# Editing a minibinder against a clostridial acyl-CoA thioesterase

The surface this binder covers is an exposed stretch of β-strand, flanked by helices and loops, on the acyl-CoA thioesterase of Clostridium senegalense. The binder is a small protein of 65 residues.

Target sequence: MKTILCIGDSITYGYGIDFKESWFYLIKNEYKEYKFINSGINGDTTVGMMNRLTSEINLHSPDIIILLGGSNDFLCNRKISDALDNIKIIIKESLEKNIIPIILSPPKMSENMAIKRWDCYCNYKNVNCIIESYEKELQNICKENSIKFVNLTKEFNEWNEDLYTDGVHLSYEGNCIVYKSLLNSLKSTL

Starting binder sequence: MRVVIYRDDDGDVLAVISADGEILWGRSDWNPDNEGDWAQVRDVTDEEFEELIRRAEEADRKRRQ

Backbone model:
Amino acid sequence: MKTILCIGDSITYGYGIDFKESWFYLIKNEYKEYKFINSGINGDTTVGMMNRLTSEINLHSPDIIILLGGSNDFLCNRKISDALDNIKIIIKESLEKNIIPIILSPPKMSENMAIKRWDCYCNYKNVNCIIESYEKELQNICKENSIKFVNLTKEFNEWNEDLYTDGVHLSYEGNCIVYKSLLNSLKSTL
Amino acid sequence: MRVVIYRDDDGDVLAVISADGEILWGRSDWNPDNEGDWAQVRDVTDEEFEELIRRAEEADRKRRQ
């Protein structure tokens, strides 16, 4: 039986919704012959994901890693180059251990909603600009390494508040977009 | 504390493992060779851990009755 390890932050955790509405639970139910591990840690950054990678690989022996990170890096004003370096390290260790990495770019955030419901001092317009630049760099890294890339950044219309609970975290409808995008990517692989 | 919660297809807790692989709790019929259908990695406080175990023990007791 193959194991799929989903490493990420609150978007992978499924924060703020019923776990059965999360994209993780939806994709798990499509591929019941696979064992799925939800390693979404609320608030986690790419450095946190990198730091726990080896121990989680040793514990779970995954065949596939689905990585979704960067949102909290940029909410905390971390540099794109630092986040990209951490992603490259994760990709390198995965490939060296014959684990198939699948990289998801972070969704954009709803500035109008997030100012009211999450953090009124954050510059979400700037965060979204950084996320768009980060997505393009991730795409290049994935092309260079012949690994799958799922561009959630382009799939999320930050003006559509129905995709969010608080402008940062995803509603059920937002989770369905992640689910559908990932499902389309996985059909030829799984 | 960081734990891994192993669940069956219905979402019932089968086992709770520490991040370094130590078995913290196992359902009475749990087999180490059957780790369940899916799992979650979660950070829990001591209080949350105690409640997780209490609910899992109660569910196991009801299941055996």

At the start, the binder's fourth strand pairs with the target's backbone at Phe36 and Asn38, while its first strand and nearby loops add side-chain contacts. Each step edits the running best, which is initially this starting binder. All structures and binding outcomes here are computed predictions rather than laboratory measurements.

## Step 1: Trp38Glu

Binder Trp38, on the fourth strand, rests against target Phe19, Phe24 and Lys28. In terms of binding, is Trp38Glu an improvement or a regression over the running best?

Prediction: A large regression. The binder no longer has a reliable placement on the target. Glutamate could in principle pair with the lysine, but it probably cannot replace a broad ring against the phenylalanines.

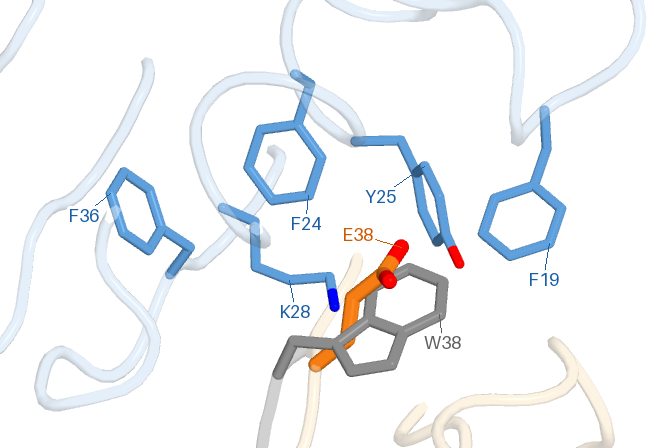
Trp38Glu beside target Phe19, Phe24 and Lys28, with the old side chain gray, the new one orange and target residues blue. Throughout, dashed lines are the polar contacts of just the one model drawn; a bond that most other predictions lack is treated as absent in the text.

## Step 2: Ala39Tyr

Binder Ala39 makes backbone hydrogen bonds with target Phe36 and Asn38 and sits against Ile37. Would you expect Ala39Tyr to loosen the binder's hold?

Prediction: Yes, the modelled hold loosens greatly. No dependable complex emerges, which suggests that a bulky ring has no room where the strands meet.

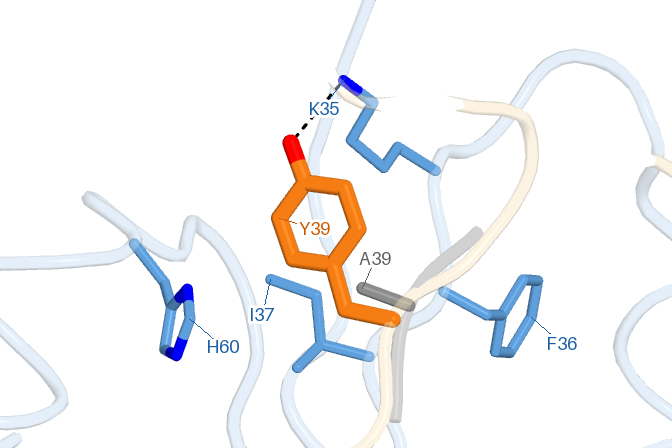
Ala39Tyr with target Lys35, Phe36, Ile37 and His60.

## Step 3: Val4Ala + Ala19Thr + Gly36Asn

Val4, on the binder's first strand, leans on target His60. Its loop residues Ala19 and Gly36 graze target Leu59 and Lys35, respectively. Are these edits likely to harm binding?

Prediction: Yes, likely harmful. Ala4 hardly reaches target His60, the new loop residues make only glancing contacts, and binder Glu35 trades its salt bridge with target Lys35 for contact with Met1. Either loss could matter, and no single edit can be blamed.

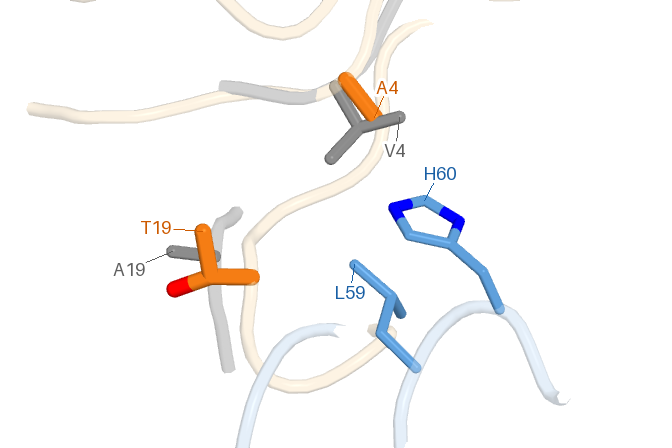
Val4Ala and Ala19Thr near target Leu59 and His60.

## Step 4: Ser18Leu + Ala39Trp + Val41Trp

Ser18, on the binder's second strand, brushes target Leu59. Binder Ala39 and Val41 both pair with the target strand, Val41 bonding to the backbone of Asn38 and touching Ser39. Is this variant an improvement or a regression?

Prediction: A large regression, with no convincing bound arrangement. The tryptophans probably crowd the paired strands, although this step cannot separate the three edits.

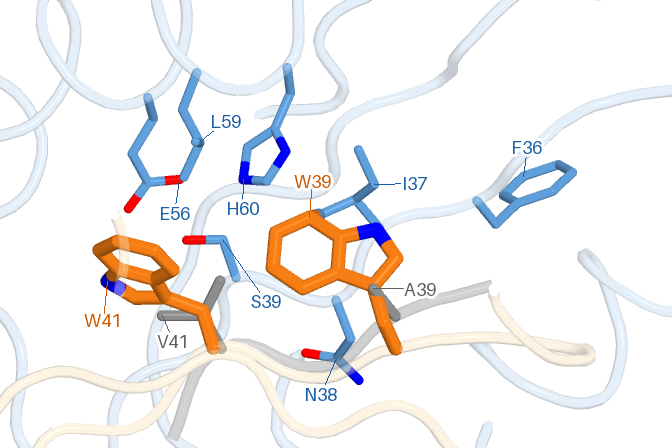
Ala39Trp and Val41Trp with target Phe36, Ile37, Asn38, Ser39 and His60.

## Step 5: Arg42Phe

Arg42, on the binder's fourth strand, only skims target Tyr13. Would you expect Arg42Phe to loosen the hold?

Prediction: Yes, the computed hold loosens. Phe42 does settle against target Tyr13, and binder Asp9 gains a backbone hydrogen bond with target Tyr25, so the contacts do not explain the decline. The position may prefer a charged, water-friendly side chain.

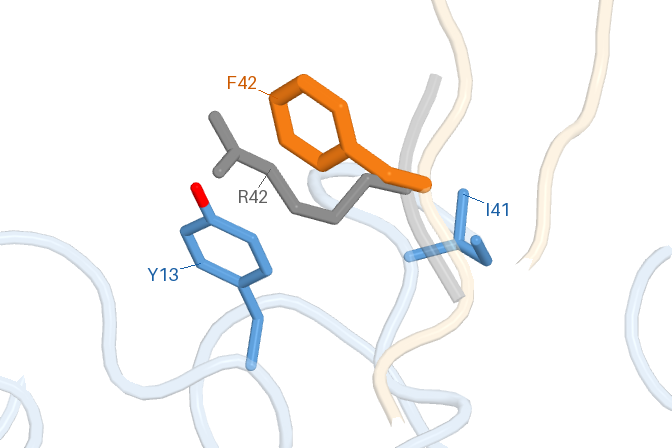
Arg42Phe beside target Tyr13 and Ile41.

## Step 6: Val41Thr

Binder Val41 holds the backbone of target Asn38 and lies against Ser39. Is Val41Thr likely to harm binding?

Prediction: No, likely beneficial, and this becomes the running best. Thr41 keeps both contacts and adds a hydrogen bond to target Ser39, while binder Glu35 gains a backbone hydrogen bond with target Lys35. Threonine plausibly suits the site because it keeps valine's branched shape while offering a hydroxyl to a polar neighbor.

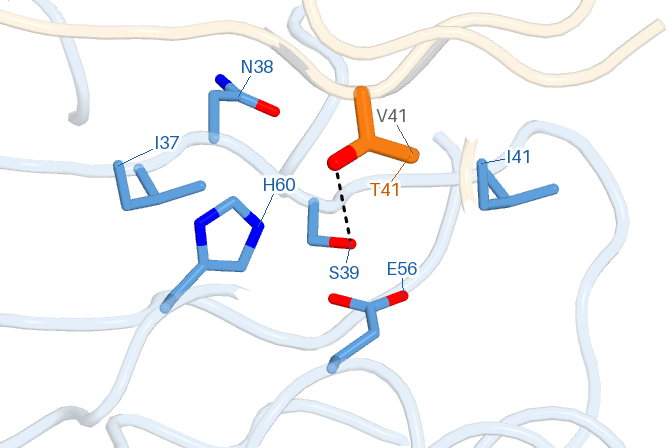
Val41Thr with target Asn38, Ser39 and Ile41.

## Step 7: Ser18Leu

Binder Ser18 has only marginal contact with target Leu59. Is Ser18Leu alone an improvement or a regression?

Prediction: Neither; it performs on par and is not kept. Leu18 remains at the fringe of target Leu59, although binder Ile17 now rests on that residue. This points toward the tryptophans as the trouble in step 4.

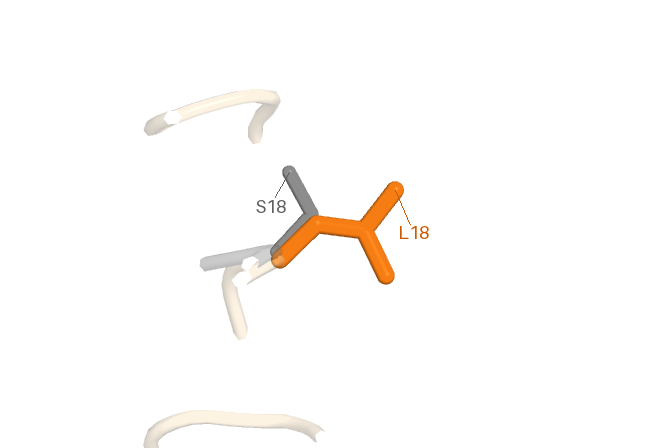
Ser18Leu, with no target residue near enough to be drawn.

## Step 8: Trp38Asn

Binder Trp38 still covers target Phe19, Phe24 and Lys28. Would you expect Trp38Asn to loosen the hold?

Prediction: Yes, the modelled hold loosens sharply, and the binder's placement becomes uncertain. A neutral polar residue fares as poorly as glutamate, so the likely problem in both cases is the missing hydrophobic ring.

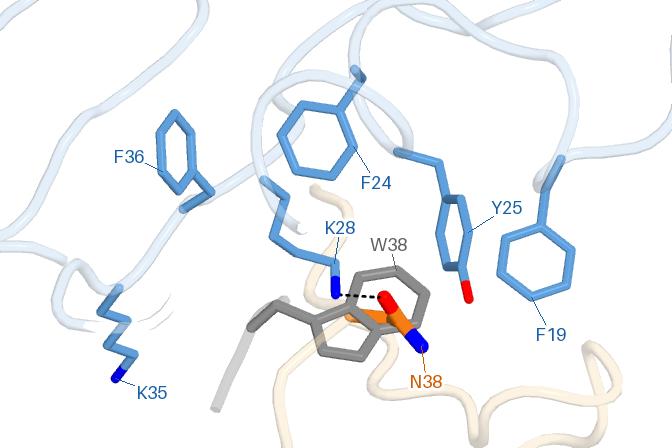
Trp38Asn beside target Phe19, Phe24 and Lys28.

## Step 9: Tyr6Val

Tyr6, on the binder's first strand, lies against target Lys35. Is Tyr6Val likely to harm binding?

Prediction: No, likely neutral, and the running best stands. Val6 makes no lasting contact, and binder Glu35 loses its salt bridge with target Lys35. Gains elsewhere may compensate: binder Asp9 engages target Tyr25 and Lys28, and binder Thr41 meets target Ile41. The tyrosine ring appears dispensable.

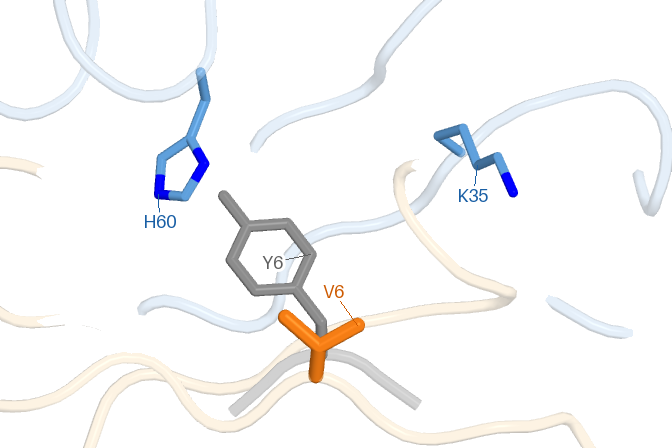
Tyr6Val near target Lys35 and His60.

## Step 10: Ala39Val

Binder Ala39 sits within the strand pairing, against target Ile37. Is Ala39Val an improvement or a regression?

Prediction: A large regression. No reliable complex is found even with this modest increase in size. The space seems to accommodate a methyl group and little more.

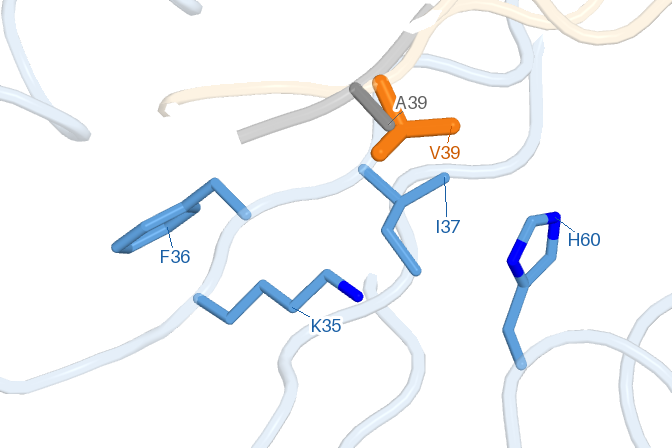
Ala39Val with target Lys35, Phe36, Ile37 and His60.

## Step 11: Val4Asn + Gly36Gln + Gln40His

Binder Val4 contacts target His60, and binder Gly36 grazes target Lys35. Gln40, on the binder's fourth strand, lightly meets target Phe19 and Asn38. Would you expect these edits to loosen the hold?

Prediction: Yes, the computed hold is far looser, with no trustworthy placement. Losing valine's nonpolar contact or glycine's flexibility could be responsible, but there are no contacts to settle the matter.

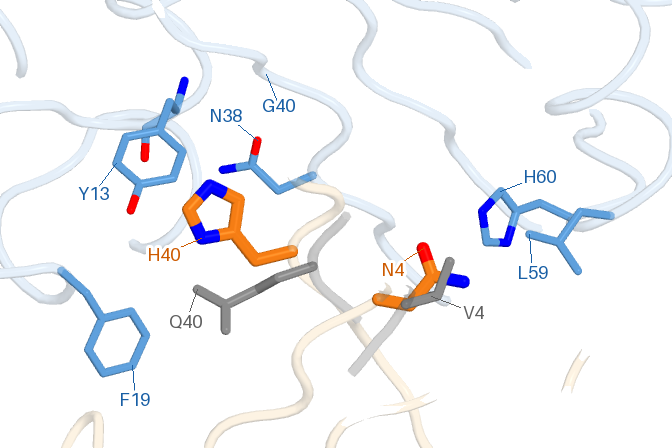
Val4Asn and Gln40His with target Phe19, Asn38, Leu59 and His60.

## Step 12: Tyr6Asp + Glu22Lys + Gly26Ser

Binder Tyr6 rests on target Lys35. Glu22, in a binder loop, and Gly26, on its third strand, have no persistent target contact. Are these edits likely to harm binding?

Prediction: No, likely beneficial, and all three carry forward. Asp6 forms a salt bridge with target Lys35, whose backbone hydrogen bond switches from binder Glu35 to Gly36. Binder Thr41 also meets target Ile41. Since Lys22 and Ser26 stay out of steady contact, the new charge pair is a plausible explanation, though it is not tested alone.

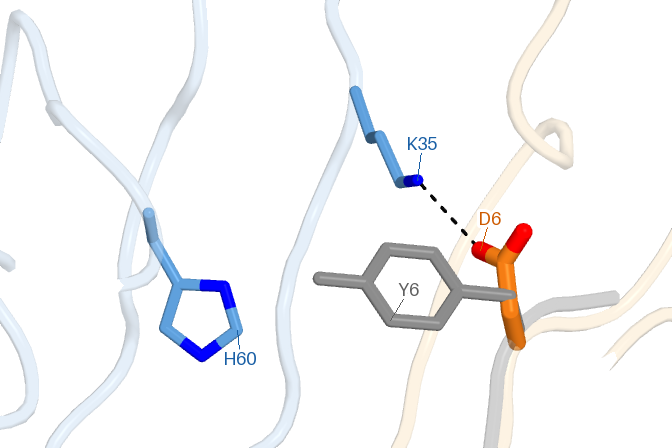
Tyr6Asp near target Lys35 and His60.

## Step 13: Asp9Gln + Ala19Phe + Gly36Gln

In the binder's loops, Asp9 forms a salt bridge with target Lys32, Ala19 brushes target Leu59, and Gly36 has a backbone hydrogen bond with target Lys35. Is this variant an improvement or a regression?

Prediction: A large regression. Phe19 gains contact with target Ser55, Glu56 and Leu59, and Gln9 makes a backbone hydrogen bond with target Tyr25. However, both lysine interactions disappear, and binder Arg2 leaves target Ile41. The losses apparently outweigh the added packing.

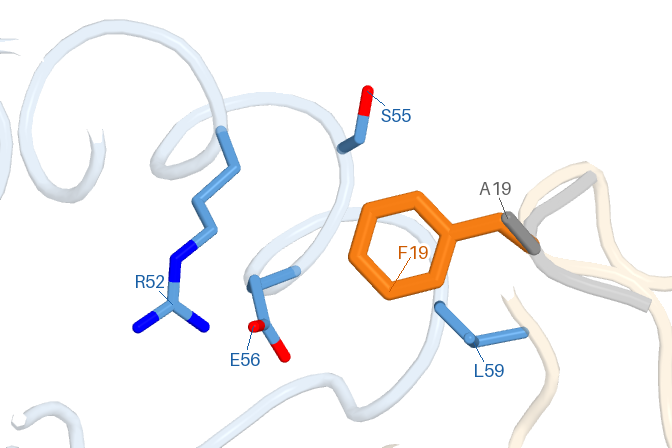
Ala19Phe beside target Arg52, Ser55, Glu56 and Leu59.

## Step 14: Gly36Asn + Ala39Asn + Arg42Leu

Binder Gly36 bonds to target Lys35, binder Ala39 pairs with the target strand, and binder Arg42 now lies against target Tyr13. Would you expect these edits to loosen the hold?

Prediction: Yes, the modelled hold weakens greatly, and no credible complex results. Crowding at binder position 39 would fit the earlier single edits, although the other two changes may contribute.

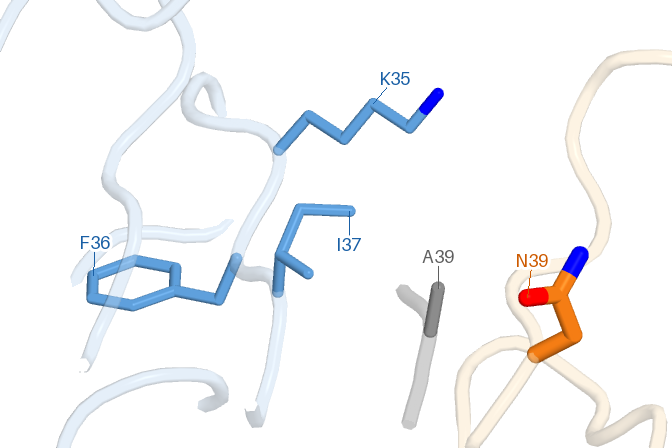
Ala39Asn with target Lys35, Phe36 and Ile37.

## Step 15: Asp9Ser + Ala19Ile + Ala39Leu

On the binder, Asp9 pairs with target Lys32, Ala19 skims target Leu59, and Ala39 tucks against target Ile37. Are these edits likely to harm binding?

Prediction: Yes, likely very harmful. The binder cannot be placed with any assurance. If valine is already too large at position 39, leucine probably is too, and removing the aspartate's charge may add to the cost.

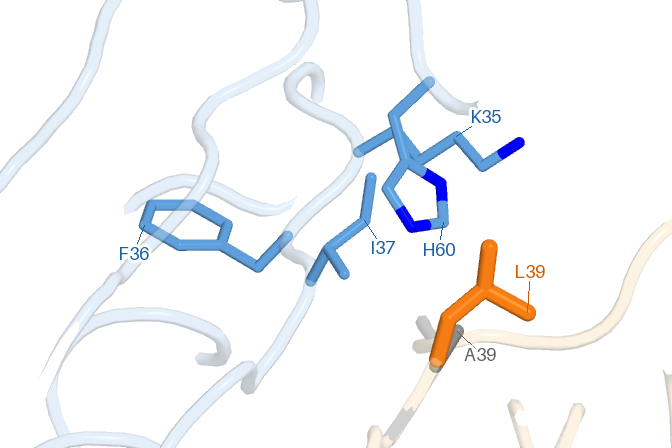
Ala39Leu with target Lys35, Phe36, Ile37 and His60.

## Step 16: Arg42Lys

Binder Arg42 rests against target Tyr13. Is Arg42Lys an improvement or a regression?

Prediction: An improvement, and the new running best. Lys42 only grazes target Tyr13 and Ile41, but binder Asp9 now nestles against target Tyr25, hydrogen-bonds to it and forms a salt bridge with target Lys28. The benefit may therefore be indirect. Together with step 5, this suggests that a flexible positive side chain is more useful here than close contact with the tyrosine.

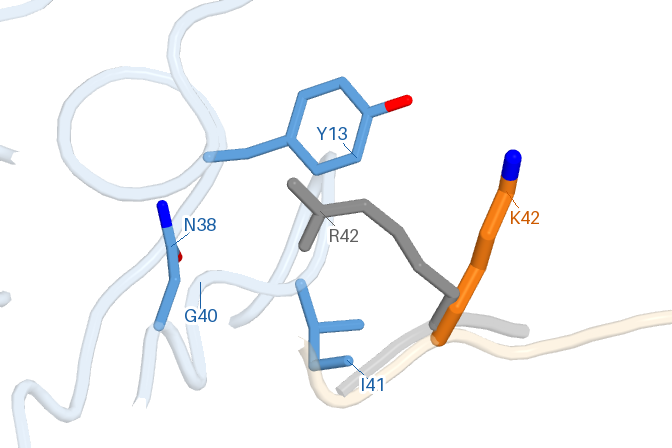
Arg42Lys near target Tyr13, Asn38, Gly40 and Ile41.

## Step 17: Asp6Ser + Asp9Thr + Ser18Arg

On the binder, Asp6 pairs with target Lys35, Asp9 engages target Tyr25 and Lys28, and Ser18 just reaches target Leu59. Would you expect these edits to loosen the hold?

Prediction: Yes, the computed hold loosens greatly. Ser6 and Arg18 find no steady partner, and Thr9 makes only a backbone hydrogen bond with target Tyr25. Binder Asp10 and Asp37 also lose their salt bridges to target Lys20 and Lys28, and binder Gly36 loses its hydrogen bond. Removing two negative charges while adding a positive one probably clashes with this lysine-rich surface.

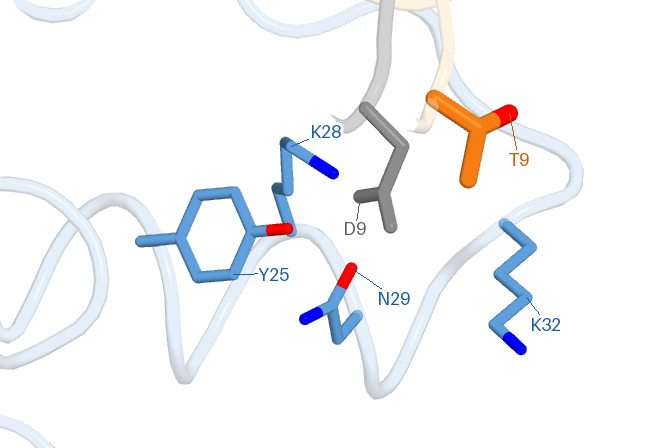
Asp9Thr beside target Tyr25, Lys28, Asn29 and Lys32.

## Step 18: Thr41Ser

Binder Thr41 hydrogen-bonds to target Asn38 and Ser39 and fits against target Ser39 and Ile41. Is Thr41Ser likely to harm binding?

Prediction: Yes, likely very harmful, so threonine stays. Ser41 keeps the backbone pairing and still touches target Ser39, but hydrogen-bonds to target His60 instead and loses target Ile41. Elsewhere, binder Arg2 and Val4 gain contacts, while Asp37 loses its salt bridge and Trp38 its contact with target Asn38. The branch shared by valine and threonine probably fills space and, in threonine, helps aim the hydroxyl.

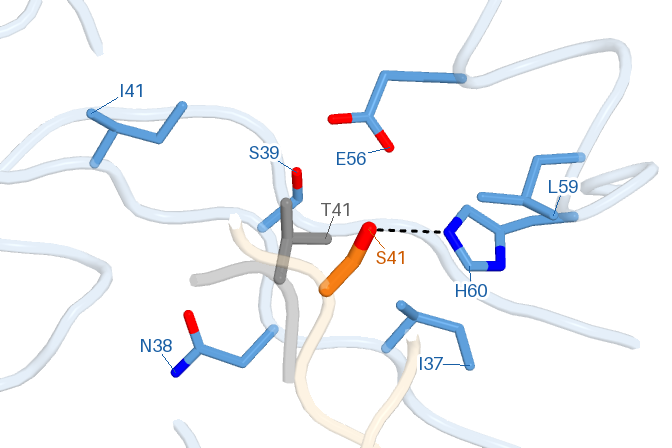
Thr41Ser with target Asn38, Ser39, Ile41 and His60.

## What this target wants from a binder

The overall best design comes from step 16 and carries Tyr6Asp + Glu22Lys + Gly26Ser + Val41Thr + Arg42Lys. It is predicted to bind far better than the start, and its interface is modelled with confidence.

Final binder sequence: MRVVIDRDDDGDVLAVISADGKILWSRSDWNPDNEGDWAQTKDVTDEEFEELIRRAEEADRKRRQ

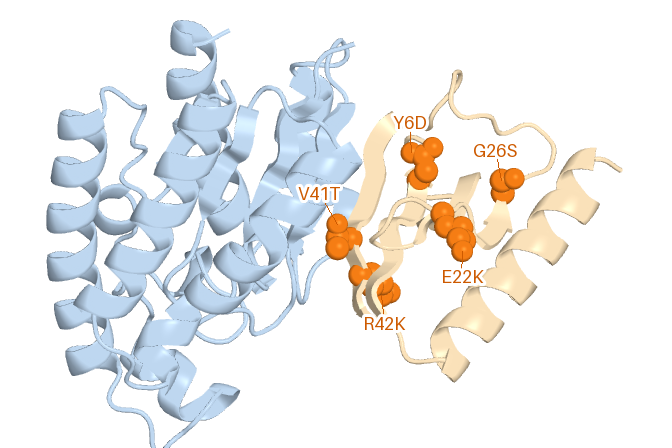
The final complex, with the target pale blue, the binder pale orange and side chains that differ from the start as orange spheres.

The predictions favor a binder strand paired closely with target Phe36 and Asn38. Along that strand, they favor a large aromatic, tryptophan, at position 38 to cover target Phe19 and Phe24, a small alanine at 39, and a branched, hydroxyl-bearing threonine at 41 beside target Ser39. At position 42, lysine is preferred to arginine or phenylalanine.

Around this core, the predictions favor acidic residues facing the target's lysines: binder Asp6 and Glu35 toward Lys35, Asp9 and Asp37 toward Lys28, and Asp10 toward Lys20. Keeping the binder's nonpolar Val4 and flexible Gly36 also looks prudent. These outer preferences are less certain, since they rest on modelled contacts and combined edits.

The predictions disfavor smaller polar residues at binder position 38, anything tried that is larger than alanine at 39, loss of the branch at 41, and stripping negative charge from the rim. Added hydrophobic bulk at positions 18, 19 and 42 brings no predicted gain in any variant tried.